# Side-chain replacements in a minibinder against ATPase P

The binder covered a patch of ATPase P from Bacillota where strands and loops lie beside helices. Hydrophobic side chains shared this surface with lysines, acidic residues and a histidine.

Target sequence, possibly a single domain of the protein: MIKIDIPGRESLELENLVFDFNGTIAVDGRILENIKNKLSQLSRKINIYVITADTYGVAQEECEKANLKVITVPTGCVGKHKSDLVKKLGGDVTGAVGNGFNDIDMFKEARLSIAVIEGEGTCSKLIMNSDIVTRSIEEALNLFLVPNHIKADLRW

Starting minibinder, 74 residues: GDAALVREALRYIEEAQRISDSPLFKQPANVERFRANIARGWAAAERIKSPRLQQEMNDRVLDVRIAGVDILAQ

Co-folded model of the target and the binder:
């Protein structure tokens, strides 16, 4: 669990993090080694789930190699399935990280939402529905590993 | 109809749960059978026309999927 007391606002208590795969934690189906290391460190503090449509099994294999829990969803209505996962885990105790249009509904359900701007671009409507925007997945992971940055970003 | 799709989804969901409840679940063949049953259960649930029944089956699939991936991470 990650607990953040934000001056002037309600404290954040997160039990779960949900990450999109493509364009968020992975590029071309691969998770960079430094990102795997940070996810491993973070998994000792909080439950981590990766959610993806993964038609060809690439995300499943890559996440297994990294000891990451992955939930593959049907290709139809992917956004709804992402939102359903966040709701099932408990939206009030779940953070969501993504970059695409189909992440909007889970961002709306999550207690904390982070839009990641990687080199492939990021959906502008997702950014407008996010609490925090980072310039990379590494920066997003560092926010959870060093929670005082979240406190500074969201303070009153 | 929706009744037949619900029965089909439940059949796959219950089989996936049985597999993940087995002490042999972590064997690769059983993990693959679990995933196949989840995929088939979700596919059947997606074809349900009643939004209420569809959501109920999706919730059941998700419960079993989460429990299974949590076991595999232990």
């Amino acid at each position: 669990m990650i607990k953040i007391d934000i001056p002037g606002r309600e404290s954040l208590e997160l039990e779960n993090l949900v990450f999109d795969f493509n364009g968020t934690i992975a590029v071309d189906g691969r998770i960079l080694e430094n990102i795997k290391n940070k996810l491993s460190q973070l998994s000792r503090k909080i439950n981590i789930y990766v959610i993806t449509a993964d038609t060809y099994g690439v995300a499943q294999e890559e996440c297994e190699k990294a000891n990451l829990k992955v939930i593959t969803v049907p290709t139809g209505c992917v956004g709804k399935h992402k939102s359903d996962l966040v709701k099932k885990l408990g939206g009030d105790v779940t953070g969501a990280v993504g970059n695409g249009f189909n992440d909007i509904d889970m961002f709306k359900e999550a207690r904390l939402s982070i839009a990641v701007i990687e080199g492939e671009g990021t959906c502008s409507k997702l950014i407008m529905n996010s609490d925090i925007v980072t310039r990379s997945i590494e920066e997003a992971l560092n926010l959870f590993l060093v929670p005082n940055h979240i406190k500074a970003d969201l303070r009153w | 109809g929706d009744a037949a799709l619900v029965r089909e989804a439940l059949r796959y969901i219950e089989e996936a749960q049985r597999i993940s409840d087995s002490p042999l679940f972590k064997q690769p063949a059983n993990v693959e059978r679990f995933r196949a049953n989840i995929a088939r259960g979700w596919a059947a649930a997606e074809r349900i026309k009643s939004p209420r029944l569809q959501q109920e089956m999706n919730d059941r699939v998700l419960d079993v999927r989460i429990a299974g991936v949590d076991i595999l991470a232990q």

Binder helix 2 met target Gln60, Glu64, Val73, Pro74 and His81. Binder helix 3 ran from target Lys80 and Asp84, past Leu85 and Lys88, to Tyr49 and Lys69. Each variant made one replacement in the current lead, the best design up to that point. All structures and binding effects described here were computed, and none was measured.

## 1. p.Glu46Arg

With p.Glu46Arg, predicted binding moved sharply downward. Glu46, on binder helix 2, had rested against target Pro74 and hydrogen-bonded to target His81. The arginine variant could not be placed reliably, so it is only an inference that a longer, positive side chain suited this spot poorly.

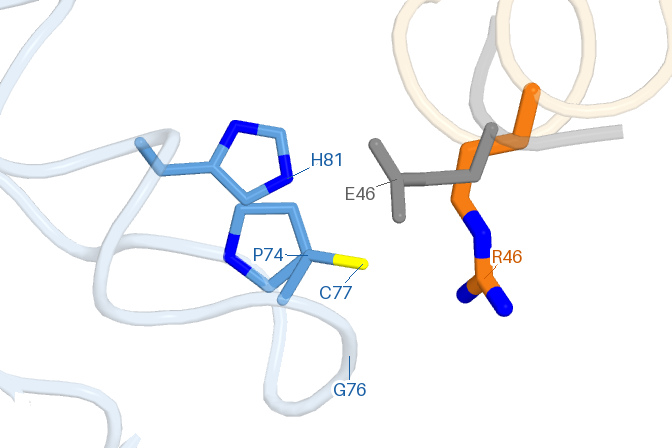
Replacement p.Glu46Arg, with the old side chain in gray, the new one in orange, and target Pro74, Gly76, Cys77 and His81 in blue. These views use one predicted model apiece and draw its polar contacts as dashes; the text counts only contacts that most of the models share.

## 2. p.Asp70Asn

The binder bearing p.Asp70Asn was predicted to stick far worse than the current lead. Asp70, on binder helix 3, had formed a salt bridge with target Lys69 and a hydrogen bond with target Tyr49. Asparagine is similar in size but neutral, which suggests the charge mattered, although the variant's position on the target was uncertain.

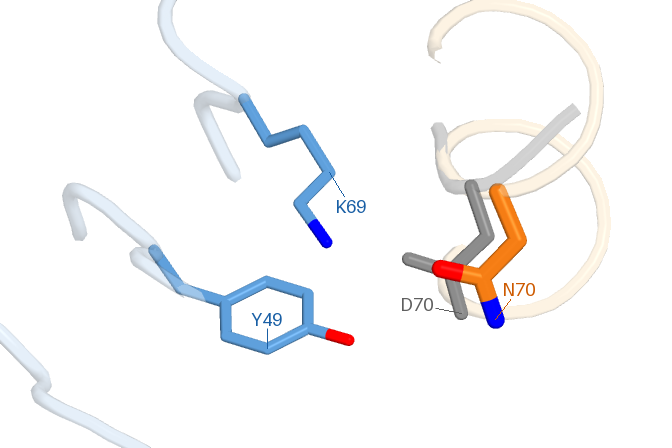
The p.Asp70Asn variant laid onto the earlier design's pose, beside target Tyr49 and Lys69.

## 3. p.Arg35Tyr

Computed affinity following p.Arg35Tyr turned out higher. On binder helix 2, tyrosine kept arginine's contact with target Gln60 but gave up the salt bridge to target Glu64. Elsewhere, binder Val69 reached target Ile71, and binder Asp59 came near the like-charged target Asp84. Better packing may have outweighed the electrostatic costs. This variant became the current lead.

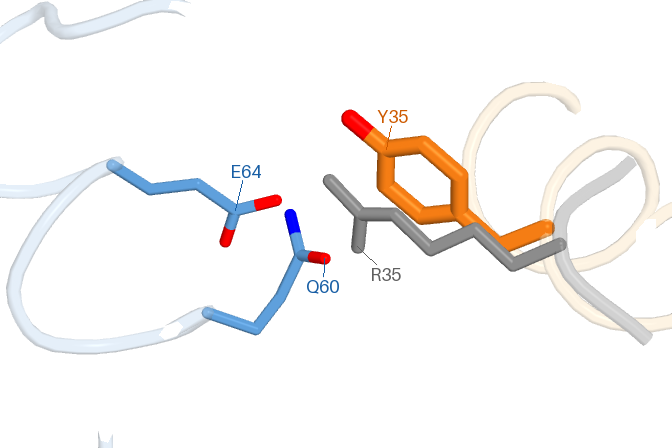
Replacement p.Arg35Tyr beside target Gln60 and Glu64.

## 4. p.Trp42Tyr

For p.Trp42Tyr, the direction of predicted binding was downward. Trp42, on binder helix 2, had spanned target Val73, Pro74 and His81, whereas tyrosine touched only Pro74. Binder Glu46 also lost its hold on target Pro74 and His81, suggesting that the larger indole ring helped seat its neighbor.

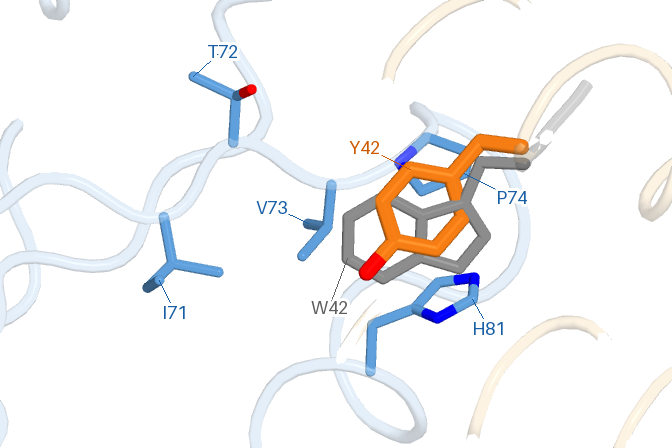
Replacement p.Trp42Tyr with target Ile71, Thr72, Val73, Pro74 and His81.

## 5. p.Asp59Tyr

The binder bearing p.Asp59Tyr was expected to hold the target far more weakly than the current lead. The replacement removed a negative charge on binder helix 3 near target Asp84, yet no dependable bound arrangement emerged. The contacts did not explain the loss, though the ring may have been too bulky.

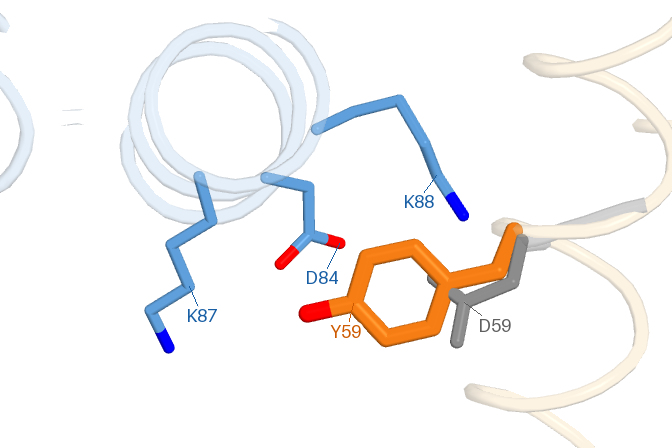
The p.Asp59Tyr variant laid onto the earlier design's pose, near target Asp84, Lys87 and Lys88.

## 6. p.Leu62Ile

Modelled affinity following p.Leu62Ile was much lower. Like leucine, isoleucine on binder helix 3 lay against target Asp84, Leu85 and Lys88. Binder Ile66 gained contact with target Leu89, and binder Asp59 was no longer close to target Asp84. None of this accounted for the drop; branching nearer the backbone possibly worsened the fit.

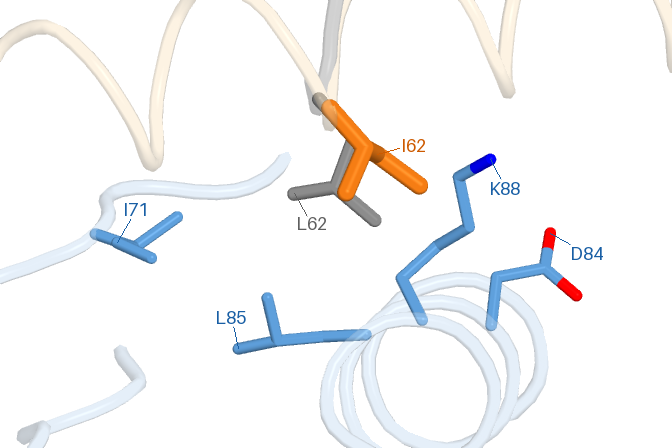
Replacement p.Leu62Ile with target Ile71, Asp84, Leu85 and Lys88.

## 7. p.Ala73Trp

With p.Ala73Trp, predicted binding went steeply downward. Ala73, at the end of binder helix 3, had touched target Lys69. Tryptophan extended this to target Leu68 and Asn67, hydrogen-bonding to the latter. However, binder Trp42 lost contact with target His81, and binder Ile66 and Asp70 lost their packing against target Tyr49. The gains at the edge apparently unsettled the central interface.

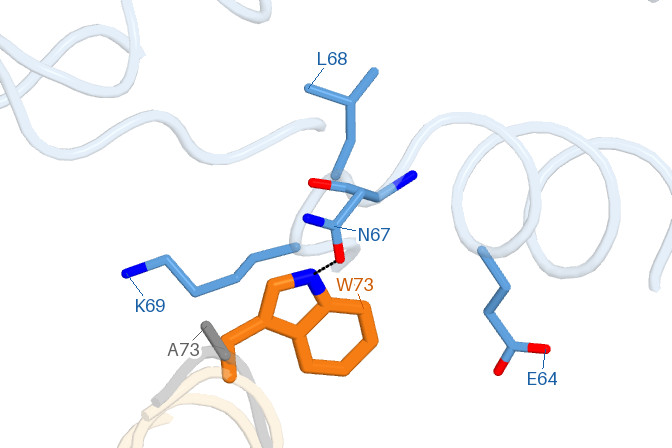
Replacement p.Ala73Trp with target Glu64, Asn67, Leu68 and Lys69.

## 8. p.Trp42Phe

The binder bearing p.Trp42Phe was predicted to stick far less well than the current lead. Phenylalanine retained contact with target Pro74 and His81 but did not reach Val73, and binder Glu46 again lost its interactions. An aromatic ring alone seemed insufficient without tryptophan's breadth.

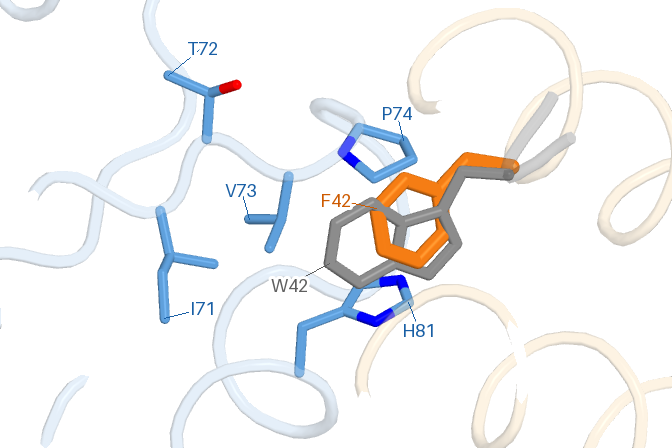
Replacement p.Trp42Phe with target Ile71, Thr72, Val73, Pro74 and His81.

## 9. p.Ala73Glu

Computed affinity following p.Ala73Glu turned out far lower. Glutamate kept alanine's contact with target Lys69 and added a salt bridge to it, while binder Val69 parted from target Ile71. A salt bridge at the rim competes with water and may have been poor compensation for lost packing.

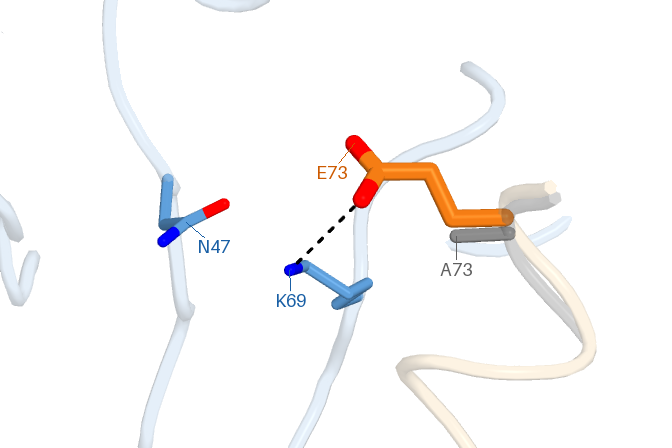
Replacement p.Ala73Glu beside target Asn47 and Lys69.

## 10. p.Arg65Tyr

For p.Arg65Tyr, the direction of predicted binding was upward. Arg65, on binder helix 3, had touched target Ile71 and hydrogen-bonded to target Gln60 and the Val70 backbone. Tyrosine stayed against Ile71 and bonded to the backbone of target Thr72 instead.

Along the helix, binder Ile66 gained contact with target Leu89, and binder Val69 with target Tyr49. Binder Asp59 drew away from target Asp84, and binder Leu62 from target Lys88. The benefit may have come from this resettling as much as from the ring itself. The variant, carrying Tyr35 and Tyr65, became the current lead.

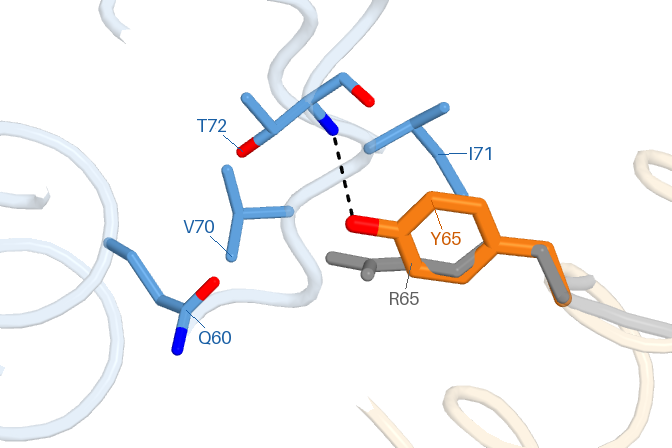
Replacement p.Arg65Tyr with target Gln60, Val70, Ile71 and Thr72.

## 11. p.Ile66Trp

The binder bearing p.Ile66Trp was expected to bind far worse than the current lead. Ile66, on binder helix 3, had nestled among target Tyr49, Leu85, Lys88 and Leu89. With tryptophan there was no trustworthy placement, plausibly because the ring overfilled that space.

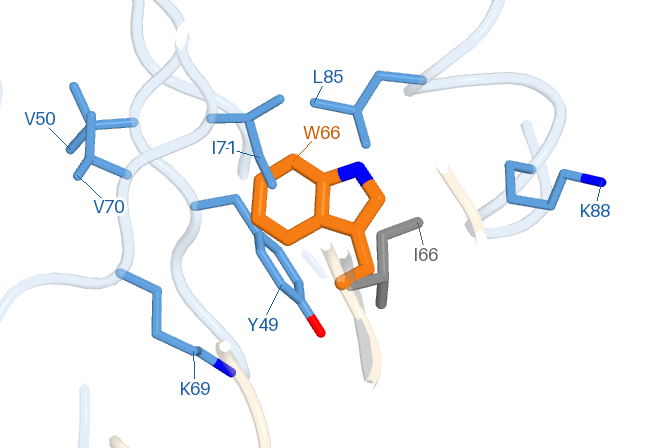
The p.Ile66Trp variant laid onto the earlier design's pose, with target residues including Tyr49, Ile71, Leu85 and Lys88.

## 12. p.Ile66Glu

Modelled affinity following p.Ile66Glu was much lower, and the bound geometry was uncertain. Glutamate would bring a charge into the largely hydrophobic site that isoleucine had filled. Together with the tryptophan result, this suggested a need for both moderate size and nonpolar character.

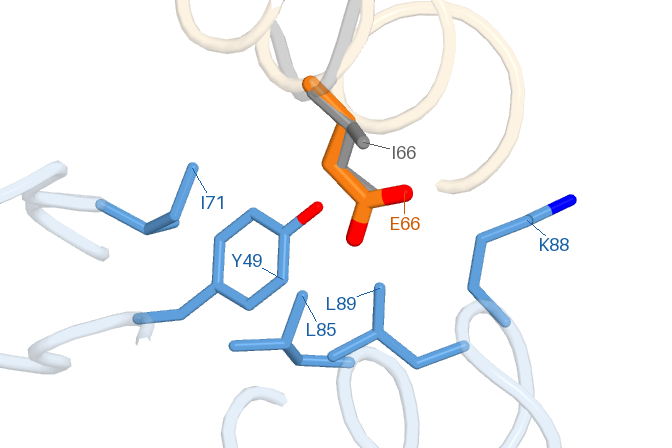
The p.Ile66Glu variant laid onto the earlier design's pose, with target Tyr49, Ile71, Leu85, Lys88 and Leu89.

## 13. p.Ala73Glu

With p.Ala73Glu, now made alongside binder Tyr65, predicted binding moved sharply downward. The salt bridge to target Lys69 formed again, and binder Tyr35 gained a hydrogen bond to target Gln60, but binder Asp70 no longer lay snugly against target Tyr49. As before, enlarging position 73 coincided with lost packing nearby.

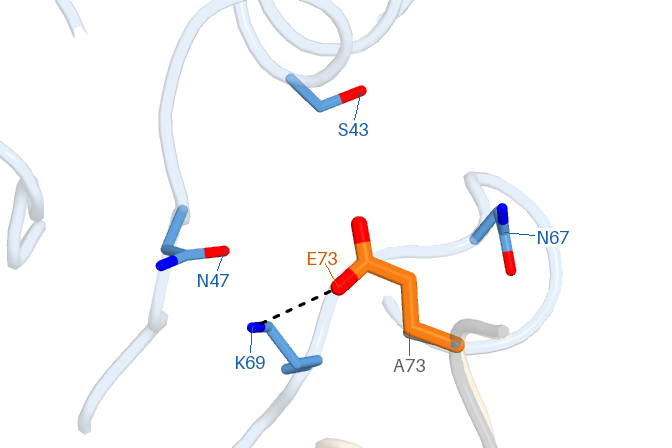
Replacement p.Ala73Glu with target Ser43, Asn47, Asn67 and Lys69.

## 14. p.Asn58Glu

The binder bearing p.Asn58Glu was predicted to stick far worse than the current lead. Asn58, on binder helix 3, had only grazed target Lys80 and His81. Glutamate formed a salt bridge with Lys80 but also approached target Asp84. That repulsion may have outweighed both the bridge and a regained contact between binder Leu62 and target Lys88.

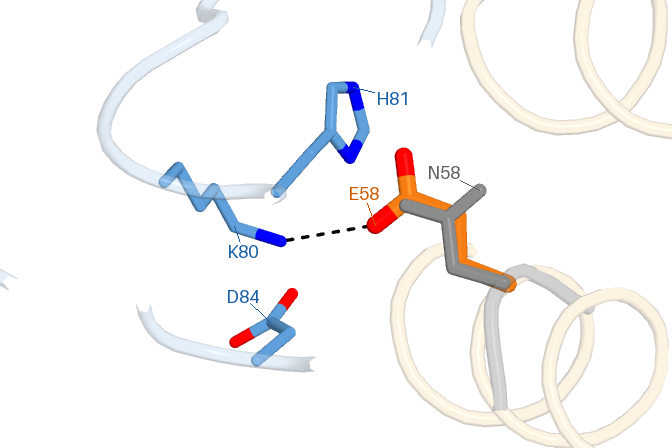
Replacement p.Asn58Glu beside target Lys80, His81 and Asp84.

## 15. p.Glu46Asn

Computed affinity following p.Glu46Asn turned out far lower. The shorter, neutral asparagine preserved a hydrogen bond to target His81 but lost contact with target Pro74, and binder Asp70 lost its packing against target Tyr49. The hydrogen bond alone appeared insufficient.

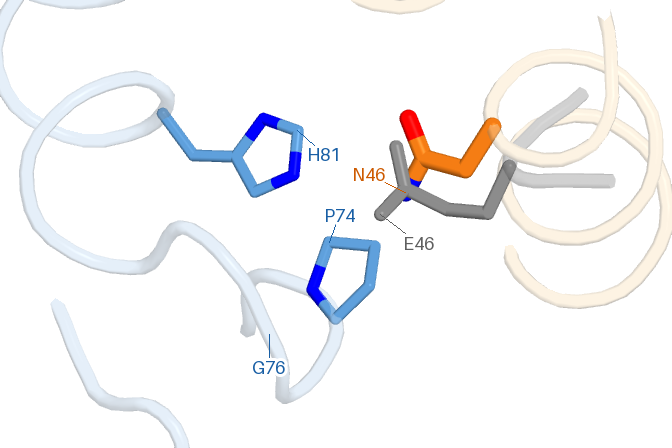
Replacement p.Glu46Asn beside target Pro74, Gly76 and His81.

## 16. p.Leu62Val

For p.Leu62Val, the direction of predicted binding was steeply downward. Leucine had rested on target Asp84 and Leu85, whereas the shorter valine met only target Lys88. Valine and isoleucine both branch at the beta carbon, so leucine's shape or its greater preference for helices could explain both results.

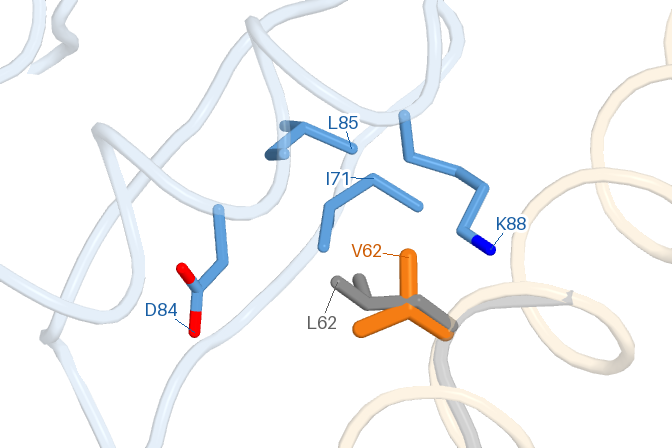
Replacement p.Leu62Val with target Ile71, Asp84, Leu85 and Lys88.

## 17. p.Tyr65Ala

The binder bearing p.Tyr65Ala was predicted to stick about as well as the current lead. Alanine only brushed target Ile71 and lost the backbone bond to target Thr72. Binder Tyr35 gained a hydrogen bond to the target Val70 backbone, while binder Glu46 lost its bond to target His81 and binder Asp59 neared target Asp84. The earlier gain at position 65 may therefore have owed more to removing arginine than to adding tyrosine. The current lead kept Tyr65.

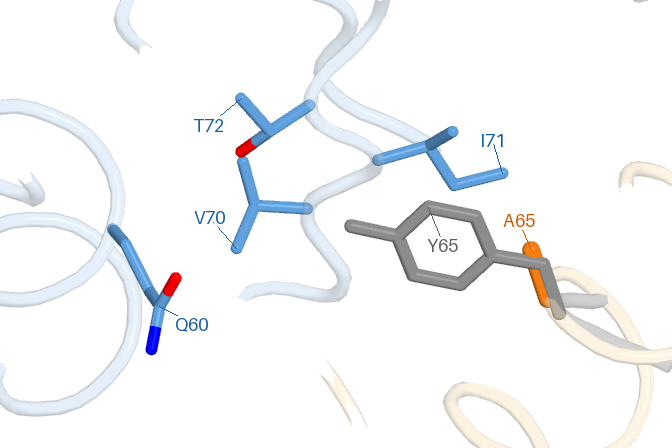
Replacement p.Tyr65Ala with target Gln60, Val70, Ile71 and Thr72.

## 18. p.Glu46Ser

Modelled affinity following p.Glu46Ser was much lower. Where glutamate had reached target Pro74 and His81, serine made no lasting contact. Taken with arginine and asparagine, this pointed to a preference for glutamate's length, its negative charge, or both.

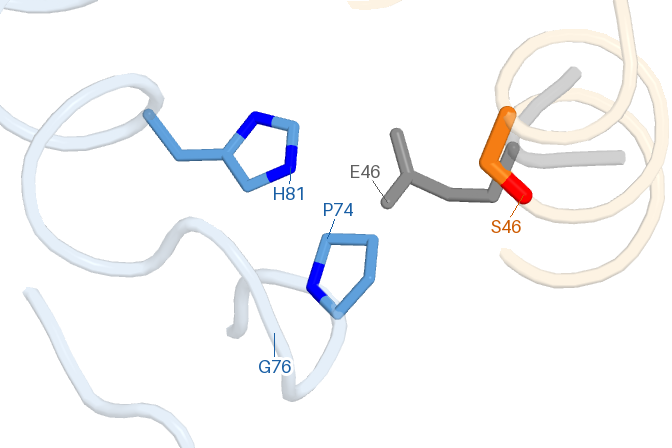
Replacement p.Glu46Ser beside target Pro74, Gly76 and His81.

## 19. p.Trp42Val

With p.Trp42Val, predicted binding went sharply downward. In the current lead, tryptophan covered target Ile71, Val73, Pro74 and His81. The valine variant found no convincing position on the target, probably because so small a side chain could not span that surface.

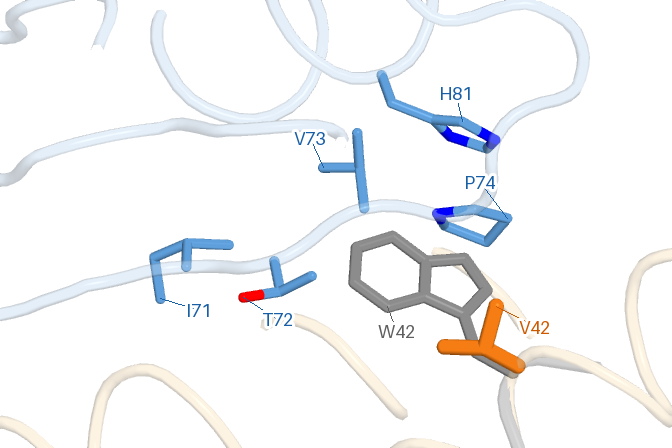
The p.Trp42Val variant laid onto the earlier design's pose, with target Ile71, Thr72, Val73, Pro74 and His81.

## The final design and what the target wants

The best design overall carried p.Arg35Tyr and p.Arg65Tyr. It was predicted to bind far better than the starting minibinder, with a confidently modelled interface.

Final sequence: GDAALVREALRYIEEAQRISDSPLFKQPANVERFYANIARGWAAAERIKSPRLQQEMNDRVLDVYIAGVDILAQ

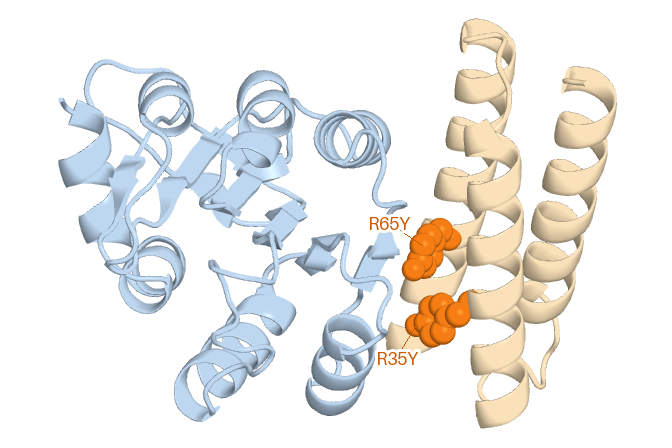
The final complex, with the target in pale blue, the binder in pale orange, and the side chains from p.Arg35Tyr and p.Arg65Tyr as orange spheres.

On binder helix 2, the predictions favored a broad tryptophan at position 42 across target Ile71, Val73, Pro74 and His81, with glutamate beside it at 46. They preferred tyrosine to arginine at 35, against target Gln60.

On binder helix 3, they favored leucine at 62 over target Leu85, a medium-sized hydrophobic isoleucine at 66, and a negatively charged aspartate at 70 facing target Tyr49 and Lys69. Position 65 accepted tyrosine or alanine, and position 73 did best as a small alanine. Binder Gln55 bonded to target Lys80 and Asp84, binder Asp63 paired with target Lys88, and binder Val69 lay against target Tyr49, Lys69 and Ile71, but these positions went untested.

The predictions argued against shrinking binder positions 42 or 46, reversing the charge at 46, or neutralizing 70. They also disfavored beta branching at 62, bulky rings at 59, 66 or 73, and glutamate at 58, 66 or 73. Overall, they favored preserving the close fit of the central side chains over adding salt bridges at the rim.